The target is a NUDIX hydrolase from Streptomyces.

Target sequence: MPQDTAYIAPASRRVGGLALITDEANRVLLVRPTYNMKDDGTREDRFYQLPGGSAQRGETDWDACQREVWEETGLSITPGALLVKDYMPVTPTAAEGYNFVYDCGKLTARQIAEIRLPEAAPGEQPELDAFILLAPEDLAHHTEPYQQRRIEAAMAARIARITANLYAGTPIRSAA

Starting minibinder sequence: MELGFEEIDDGEIIIMYLVPSPGYVPYPPVDNKNIVIYLNRPPGMDEEEYEEFLEERFEEFIEERRRRREEE

Predicted structure:
Amino acid sequence: MPQDTAYIAPASRRVGGLALITDEANRVLLVRPTYNMKDDGTREDRFYQLPGGSAQRGETDWDACQREVWEETGLSITPGALLVKDYMPVTPTAAEGYNFVYDCGKLTARQIAEIRLPEAAPGEQPELDAFILLAPEDLAHHTEPYQQRRIEAAMAARIARITANLYAGTPIRSAA
Amino acid sequence: MELGFEEIDDGEIIIMYLVPSPGYVPYPPVDNKNIVIYLNRPPGMDEEEYEEFLEERFEEFIEERRRRREEE
């Protein structure tokens, strides 16, 4: 029985469902969003991230993972084991919440050839402008550090058959 | 259309494609350091415009990657 207001009127939390998808060479499928460009016209590093996105009302993180992968890549996947739970604190640009990374298996060459990024509405930029198959040793060059840690933890969790518990990509120590 | 191939210091191969492609989308061999980037194809460009677009995006990717490697 809950004893405080958090049960009835909980603090808001964004919930994300993300997919670890690899190919036969153990390269990771990542997507590149267009919204990371600065307004002043200066270029920033164009970072890649796991496909996926926020759960809608009434959706689990598993549902969001499956739906967002379809929307972002056209792949019909069935999320398997939960590999990562990653708590993300609030930042100036993102709400506090959790991202859950699911094992979504390995792609065949045919599936890779059929990947389609979403089209933009007329007169708009597409939400994603690229995807990449990236070997783990190259993650540092093309991902945000916390995302790199999350992806690496997911890959290790797949091998070890565990679920990793993270704080912004860093393992939480469960001593308490 | 495949823009290019650049082998850098350690045998790395970088390949960039526009998608959707009007034909077969290549999948490089699984056994090496290939980095394959698939760009979302902008609408309304002729073939010359797409070639220039791809060349520019390739140069940008290479420059970004070199910068990031130097930060290590």
């Amino acid at each position: 029985m809950p004893q405080d207001t958090a049960y009835i009127a909980p603090a808001s939390r964004r919930v994300g469902g993300l997919a670890l998808i690899t190919d036969e060479a153990n390269r990771v499928l990542l997507v590149r969003p267009t919204y990371n460009m600065k307004d002043d016209g200066t270029r920033e590093d164009r970072f890649y991230q796991l496909p996926g996105g926020s759960a809608q009302r009434g959706e689990t993180d598993w549902d969001a993972c499956q739906r967002e992968v379809w929307e972002e890549t056209g792949l019909s996947i069935t999320p398997g084991a939960l590999l990562v739970k990653d708590y993300m604190p609030v930042t100036p640009t993102a709400a506090e919440g959790y991202n859950f990374v699911y094992d979504c298996g390995k792609l065949t060459a045919r599936q890779i050839a059929e990947i389609r990024l979403p089209e933009a509405a007329p007169g708009e930029q597409p939400e994603l402008d690229a995807f990449i198959l990236l070997a783990p040793e190259d993650l540092a060059h093309h991902t945000e550090p916390y995302q790199q840690r999350r992806i690496e933890a997911a890959m290790a969790a797949r091998i070890a058959r565990i679920t990793a518990n993270l704080y912004a990509g860093t393992p939480i120590r469960s001593a308490a | 259309m495949e823009l290019g191939f650049e082998e850098i210091d350690d045998g790395e191969i970088i390949i960039m494609y526009l998608v959707p492609s009007p034909g077969y989308v290549p999948y490089p061999p699984v056994d090496n350091k290939n980095i394959v980037i698939y760009l979302n194809r902008p609408p309304g460009m002729d073939e010359e415009e797409y070639e220039e677009f791809l060349e520019e995006r390739f140069e940008e990717f290479i420059e970004e990657r070199r910068r990031r490697r130097e930060e290590e």

All structures and effects here were computed, and none was measured in an experiment.

We began with N40H, E64R and R65N. The binder's strand residue N40 lay against target L117 and hydrogen-bonded to the backbone of P118, L128 and D129. In its helix, E64 touched target R46, while R65 formed a salt bridge with target D138 and hydrogen bonds with H141 and H142. Carrying these substitutions, the binder was predicted to bind far worse than the starting design, our reference. No reliable complex emerged, and the blame could not be assigned to any one substitution.

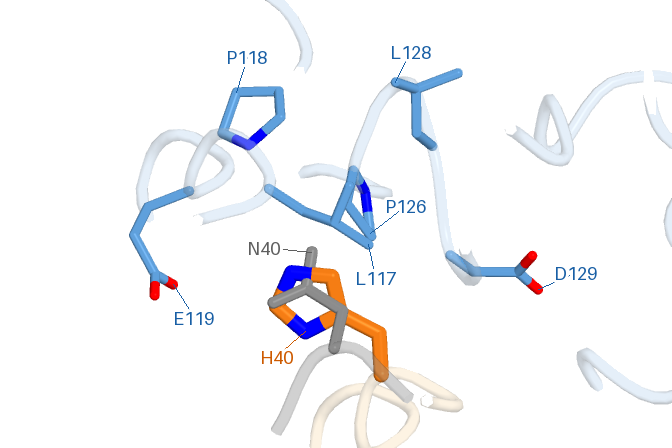
N40H near target L117, P118, L128 and D129, with the old side chain gray, the new one orange and target residues blue. Only one of the repeated predictions is pictured each time, with dashes for its possible hydrogen bonds; the text goes by what most predictions agree on, which may be fewer bonds.

Next came N34I, in a binder loop where the asparagine's backbone hydrogen-bonded to target R27. With N34I, predicted binding came out stronger, and this mutant became the reference. The isoleucine made no lasting contact, binder P28 picked up a backbone bond to target R27, and binder V36 lost its bond to target L133. The benefit may have come from a resettled loop.

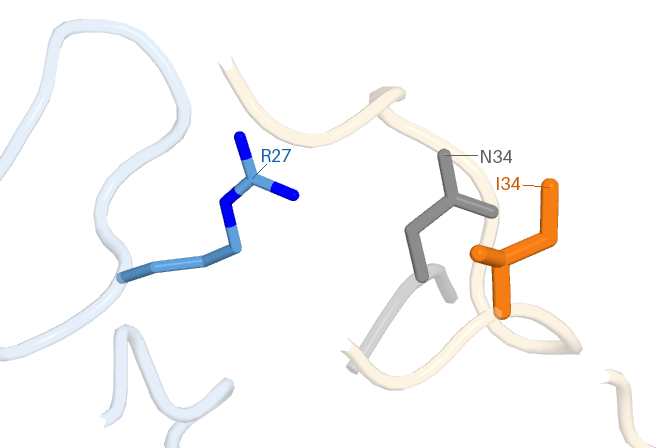
N34I beside target R27.

N40D returned to the binder asparagine that bonded to the target backbone around L128. It seemed that N40D left predicted affinity far lower, with no dependable binding arrangement. Aspartate has nearly the same shape, but its side chain cannot donate hydrogen bonds, and it would bring negative charge near target D129. This pocket probably needed the neutral amide.

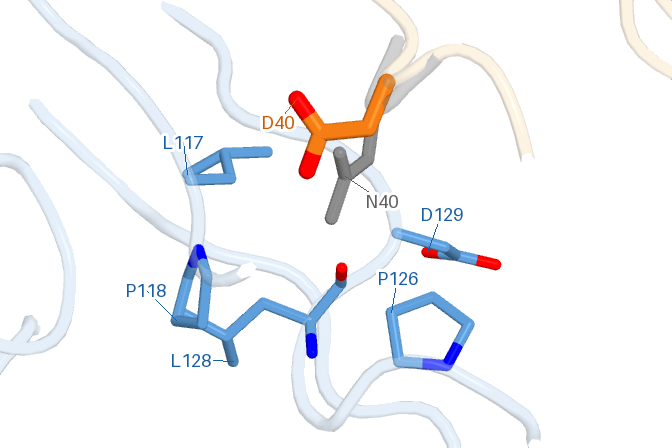
N40D, laid onto the earlier design's pose, near target L117, P118, L128 and D129.

R65L replaced the binder arginine that engaged target D138, H141 and H142. What happened to computed binding was that it went down sharply. The leucine only grazed H141, and a new bond from binder R68 to that histidine's backbone did not compensate. Losing the salt bridge and hydrogen bonds was the likely cause.

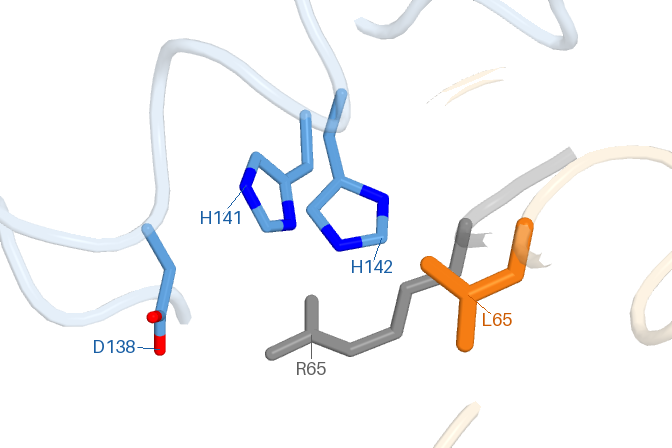
R65L with target D138, H141 and H142.

Then we had Y24R, V25P and N32P, all in the binder's long loop. Y24 had rested against target A113 and E114, V25 against A113, and N32 had brushed E137. Honestly, this mutant looked like an improvement in the predictions, and it became the reference. Binder R24 found no stable partner, P25 stayed on target A113, and P32 met target A25. Binder Y27 shifted from target D23 and I112 to R110 and A113. The prolines may have stiffened the loop in a useful shape, though no substitution was tested alone.

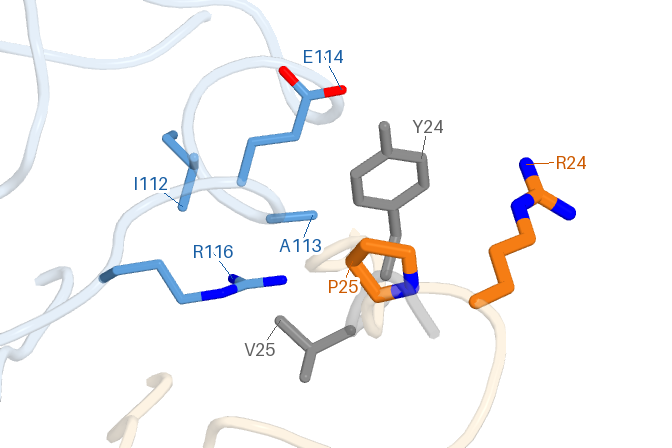
V25P and Y24R near target I112, A113, E114 and R116.

P25N, P32G and R65K replaced the binder prolines touching target A113 and A25, along with the arginine paired with D138. Carrying these, the binder was predicted to bind far worse than the reference, and it could not be placed with confidence. A looser loop could have been responsible, as could lysine, which keeps the charge but lacks arginine's broad hydrogen-bonding group.

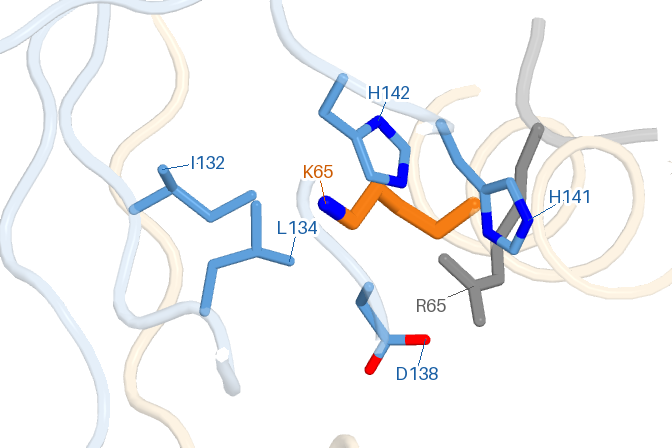
R65K, laid onto the earlier design's pose, near target D138, H141 and H142.

The next mutant combined P29K, R68I and R69T. The backbone of binder P29 bonded to target R27, while in the helix R68 lay against target F47 and H141, and R69 against H141. With these substitutions, modelled binding came out much weaker, without a trustworthy complex. Shorter, branched side chains may have failed to reach H141, but the loop changed too.

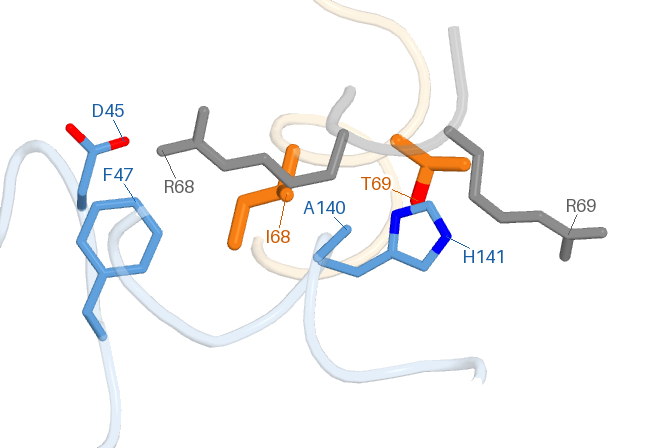
R68I and R69T near target D45, F47, A140 and H141.

P32K, R69Y and E72A followed. Binder P32 touched target A25, R69 leaned on target H141, and the terminal E72 hydrogen-bonded to that histidine. It seemed that the trio left predicted affinity much lower. Binder Y69 kept the histidine contact, but A72 did not, K32 merely skimmed target E137, and binder I35 left target L134. Several small losses may have added up, despite new bonds from binder R68 to the target backbone.

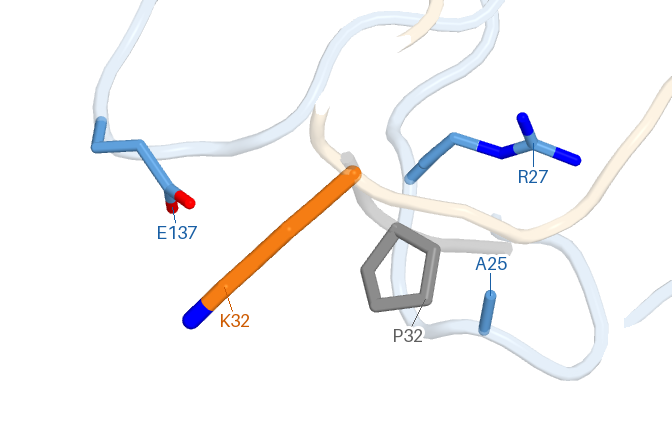
P32K near target A25, R27 and E137.

R57Q changed a binder helix residue with no regular target partner. What happened to predicted binding was that it stayed put, and so did the reference. The glutamine hydrogen-bonded to target R32, while binder N40 lost its bond to target P118. An exposed hydrogen bond competes with water, so it may have been worth little.

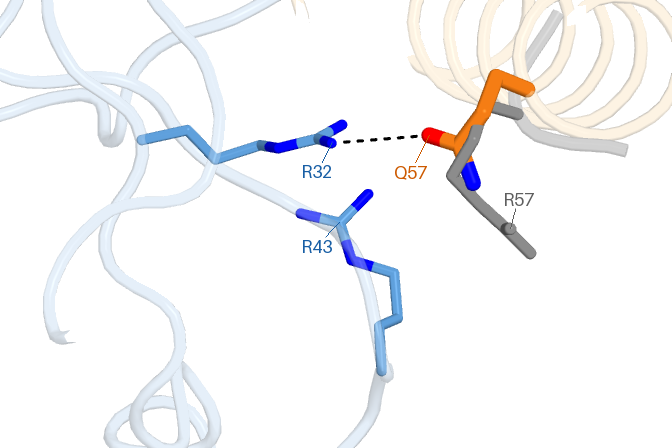
R57Q with target R32 and R43.

We moved to I34F, I35M and L39V. By now the backbone of binder I34 bonded to target R27. On the strand, I35 sat against target I132 and L134, and L39 lightly touched target R32, D129 and A130. Honestly, the mutant looked like a wash in the calculations, and it was not kept. Binder F34 retained the backbone bond, M35 also reached target D138 and H142, and V39 remained peripheral. Binder V30 lost target A25, so gains and losses may have cancelled.

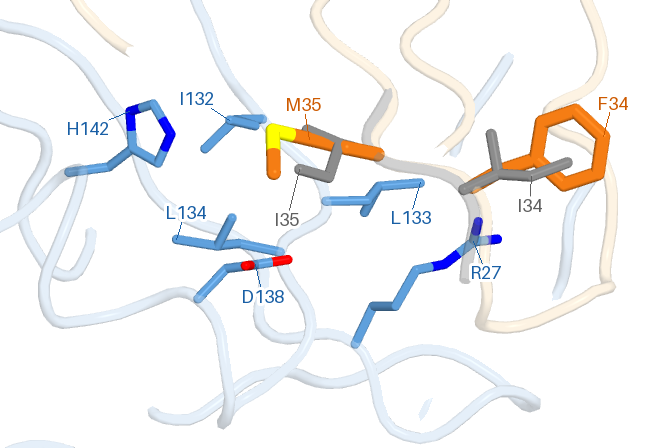
I35M and I34F near target R27, I132, L134, D138 and H142.

P25K replaced the binder proline beside target A113. Carrying P25K, the binder was expected to bind far worse than the reference. The lysine still touched A113, but binder V30 came away from target E24 and A25, and binder E64 lost its bond to target R46. Such distant losses suggested that the proline helped hold the loop in shape.

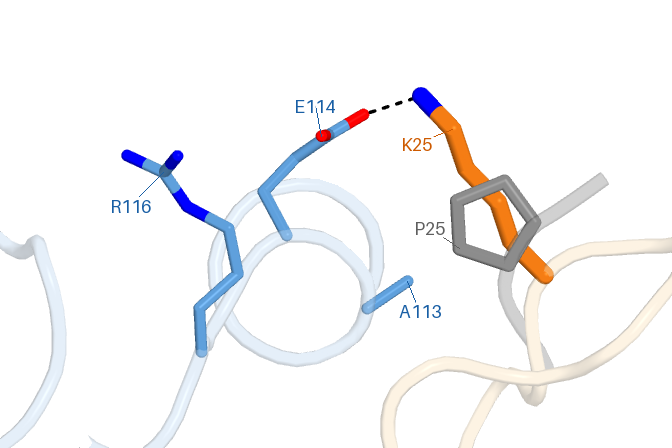
P25K near target A113, E114 and R116.

Then came L39V alone, at the binder strand position that grazed target R32, D129 and A130. With L39V, computed binding came out stronger, giving us a new reference. The valine only skimmed D129 and A130, and binder P26 gained target A113, so the contacts explained little. Valine favors strands and may have steadied this one, a benefit apparently masked earlier by I34F and I35M.

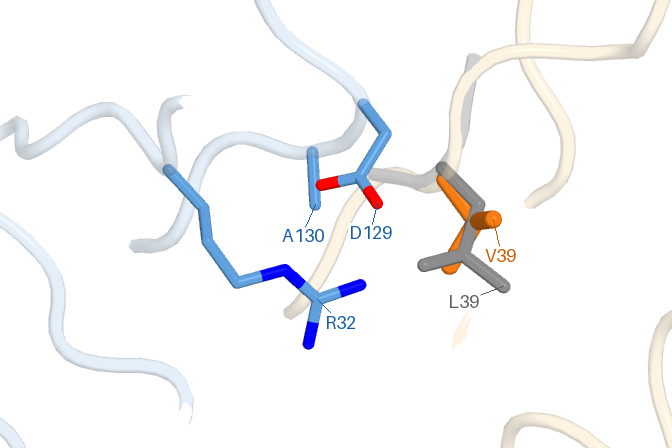
L39V near target R32, D129 and A130.

Next were P25S, V36T and E64K. Binder P25 now only brushed target A113, V36 rested on and backbone-bonded to target L133, and E64 bonded to the backbone of target R46, close to the like-charged D45. It seemed that these substitutions left predicted affinity far lower. Binder S25 gained a backbone bond to target A113 and K64 met target F47, but T36 lost L133, and binder Y27 lost target R110. Weakened strand pairing and a more flexible loop were both plausible causes.

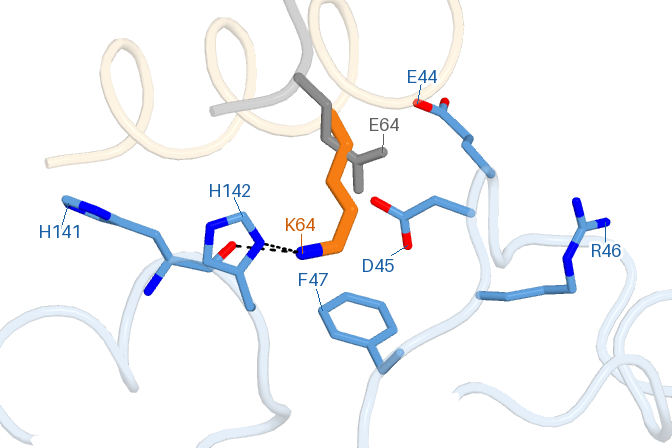
E64K near target D45, R46 and F47.

R57E revisited the binder arginine that lacked a steady partner. What happened to modelled binding was that it stayed about level, and the reference stood. The glutamate formed a salt bridge with target R32, while binder N40 lost its bond to target L128. As with glutamine, reaching R32 apparently brought no net gain.

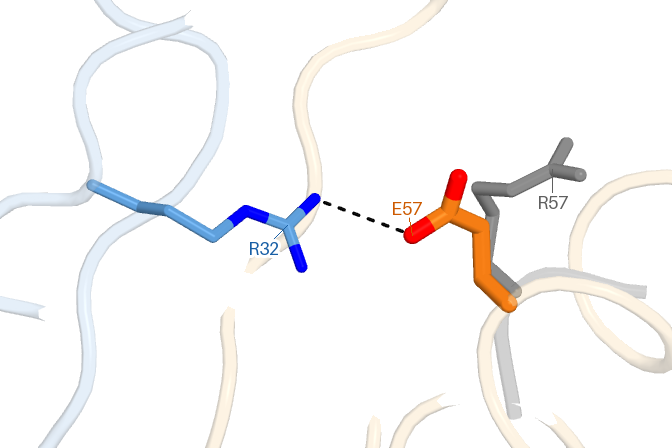
R57E beside target R32.

V30I enlarged a binder loop residue nestled against target E24 and A25. Honestly, the V30I mutant looked like a step backward in the predictions. The isoleucine kept only a faint contact with A25, and binder P26 left target A113. The extra carbon probably nudged the loop out of a snug fit.

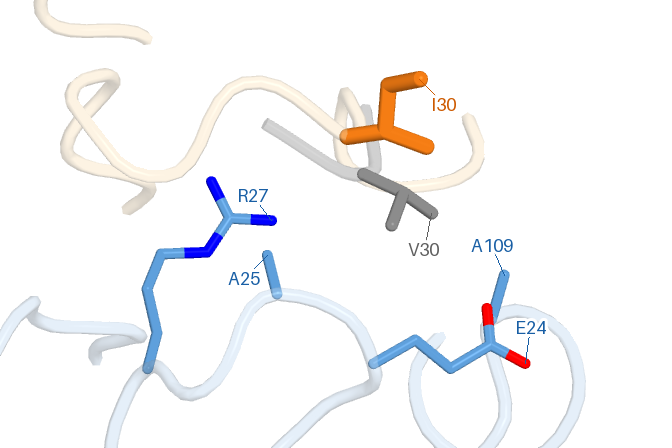
V30I near target E24, A25, R27 and A109.

We also had P32F, F61M and R68I. Binder P32 touched target A25, F61 covered target I132 and H142, and R68 formed a salt bridge with target D45 while lying against F47 and H141. Carrying these substitutions, the binder was predicted to bind far worse, and no credible complex formed. Both mutants containing R68I fared this way, which hinted that the arginine mattered, though neither isolated it.

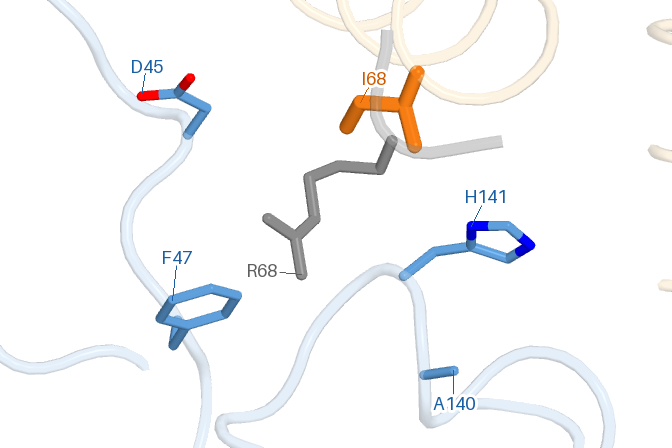
R68I near target D45, F47, A140 and H141.

That left the L39V reference as the overall best. It carried Y24R, V25P, N32P, N34I and L39V, and was predicted to bind far better than the starting design, with a confidently modelled interface.

Final sequence: MELGFEEIDDGEIIIMYLVPSPGRPPYPPVDPKIIVIYVNRPPGMDEEEYEEFLEERFEEFIEERRRRREEE

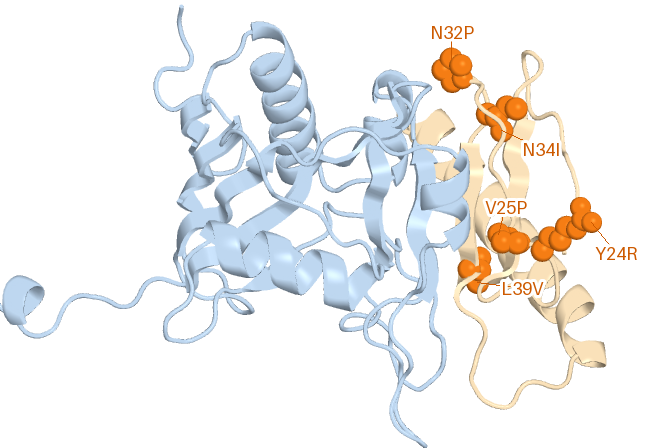
The final complex, with the target pale blue, the binder pale orange and side chains that differ from the start as orange spheres.

So what did this target want? The predictions favored a binder strand paired with target D129 to L133, with hydrophobic I35, V36, I37 and Y38 along it, valine at 39 and asparagine at 40. In the binder helix they favored arginine at 65, facing target D138, H141 and H142. Binder F61 over target I132 and R68 beside target D45 also looked worth keeping, on less direct evidence. In the binder loop they favored prolines at 25 and 32, a compact valine at 30 and isoleucine at 34.

The things to avoid were negative charge at binder position 40, a hydrophobic replacement for R65, lysine in place of P25 and extra bulk at 30. New polar contacts from binder position 57 to target R32 brought no predicted gain.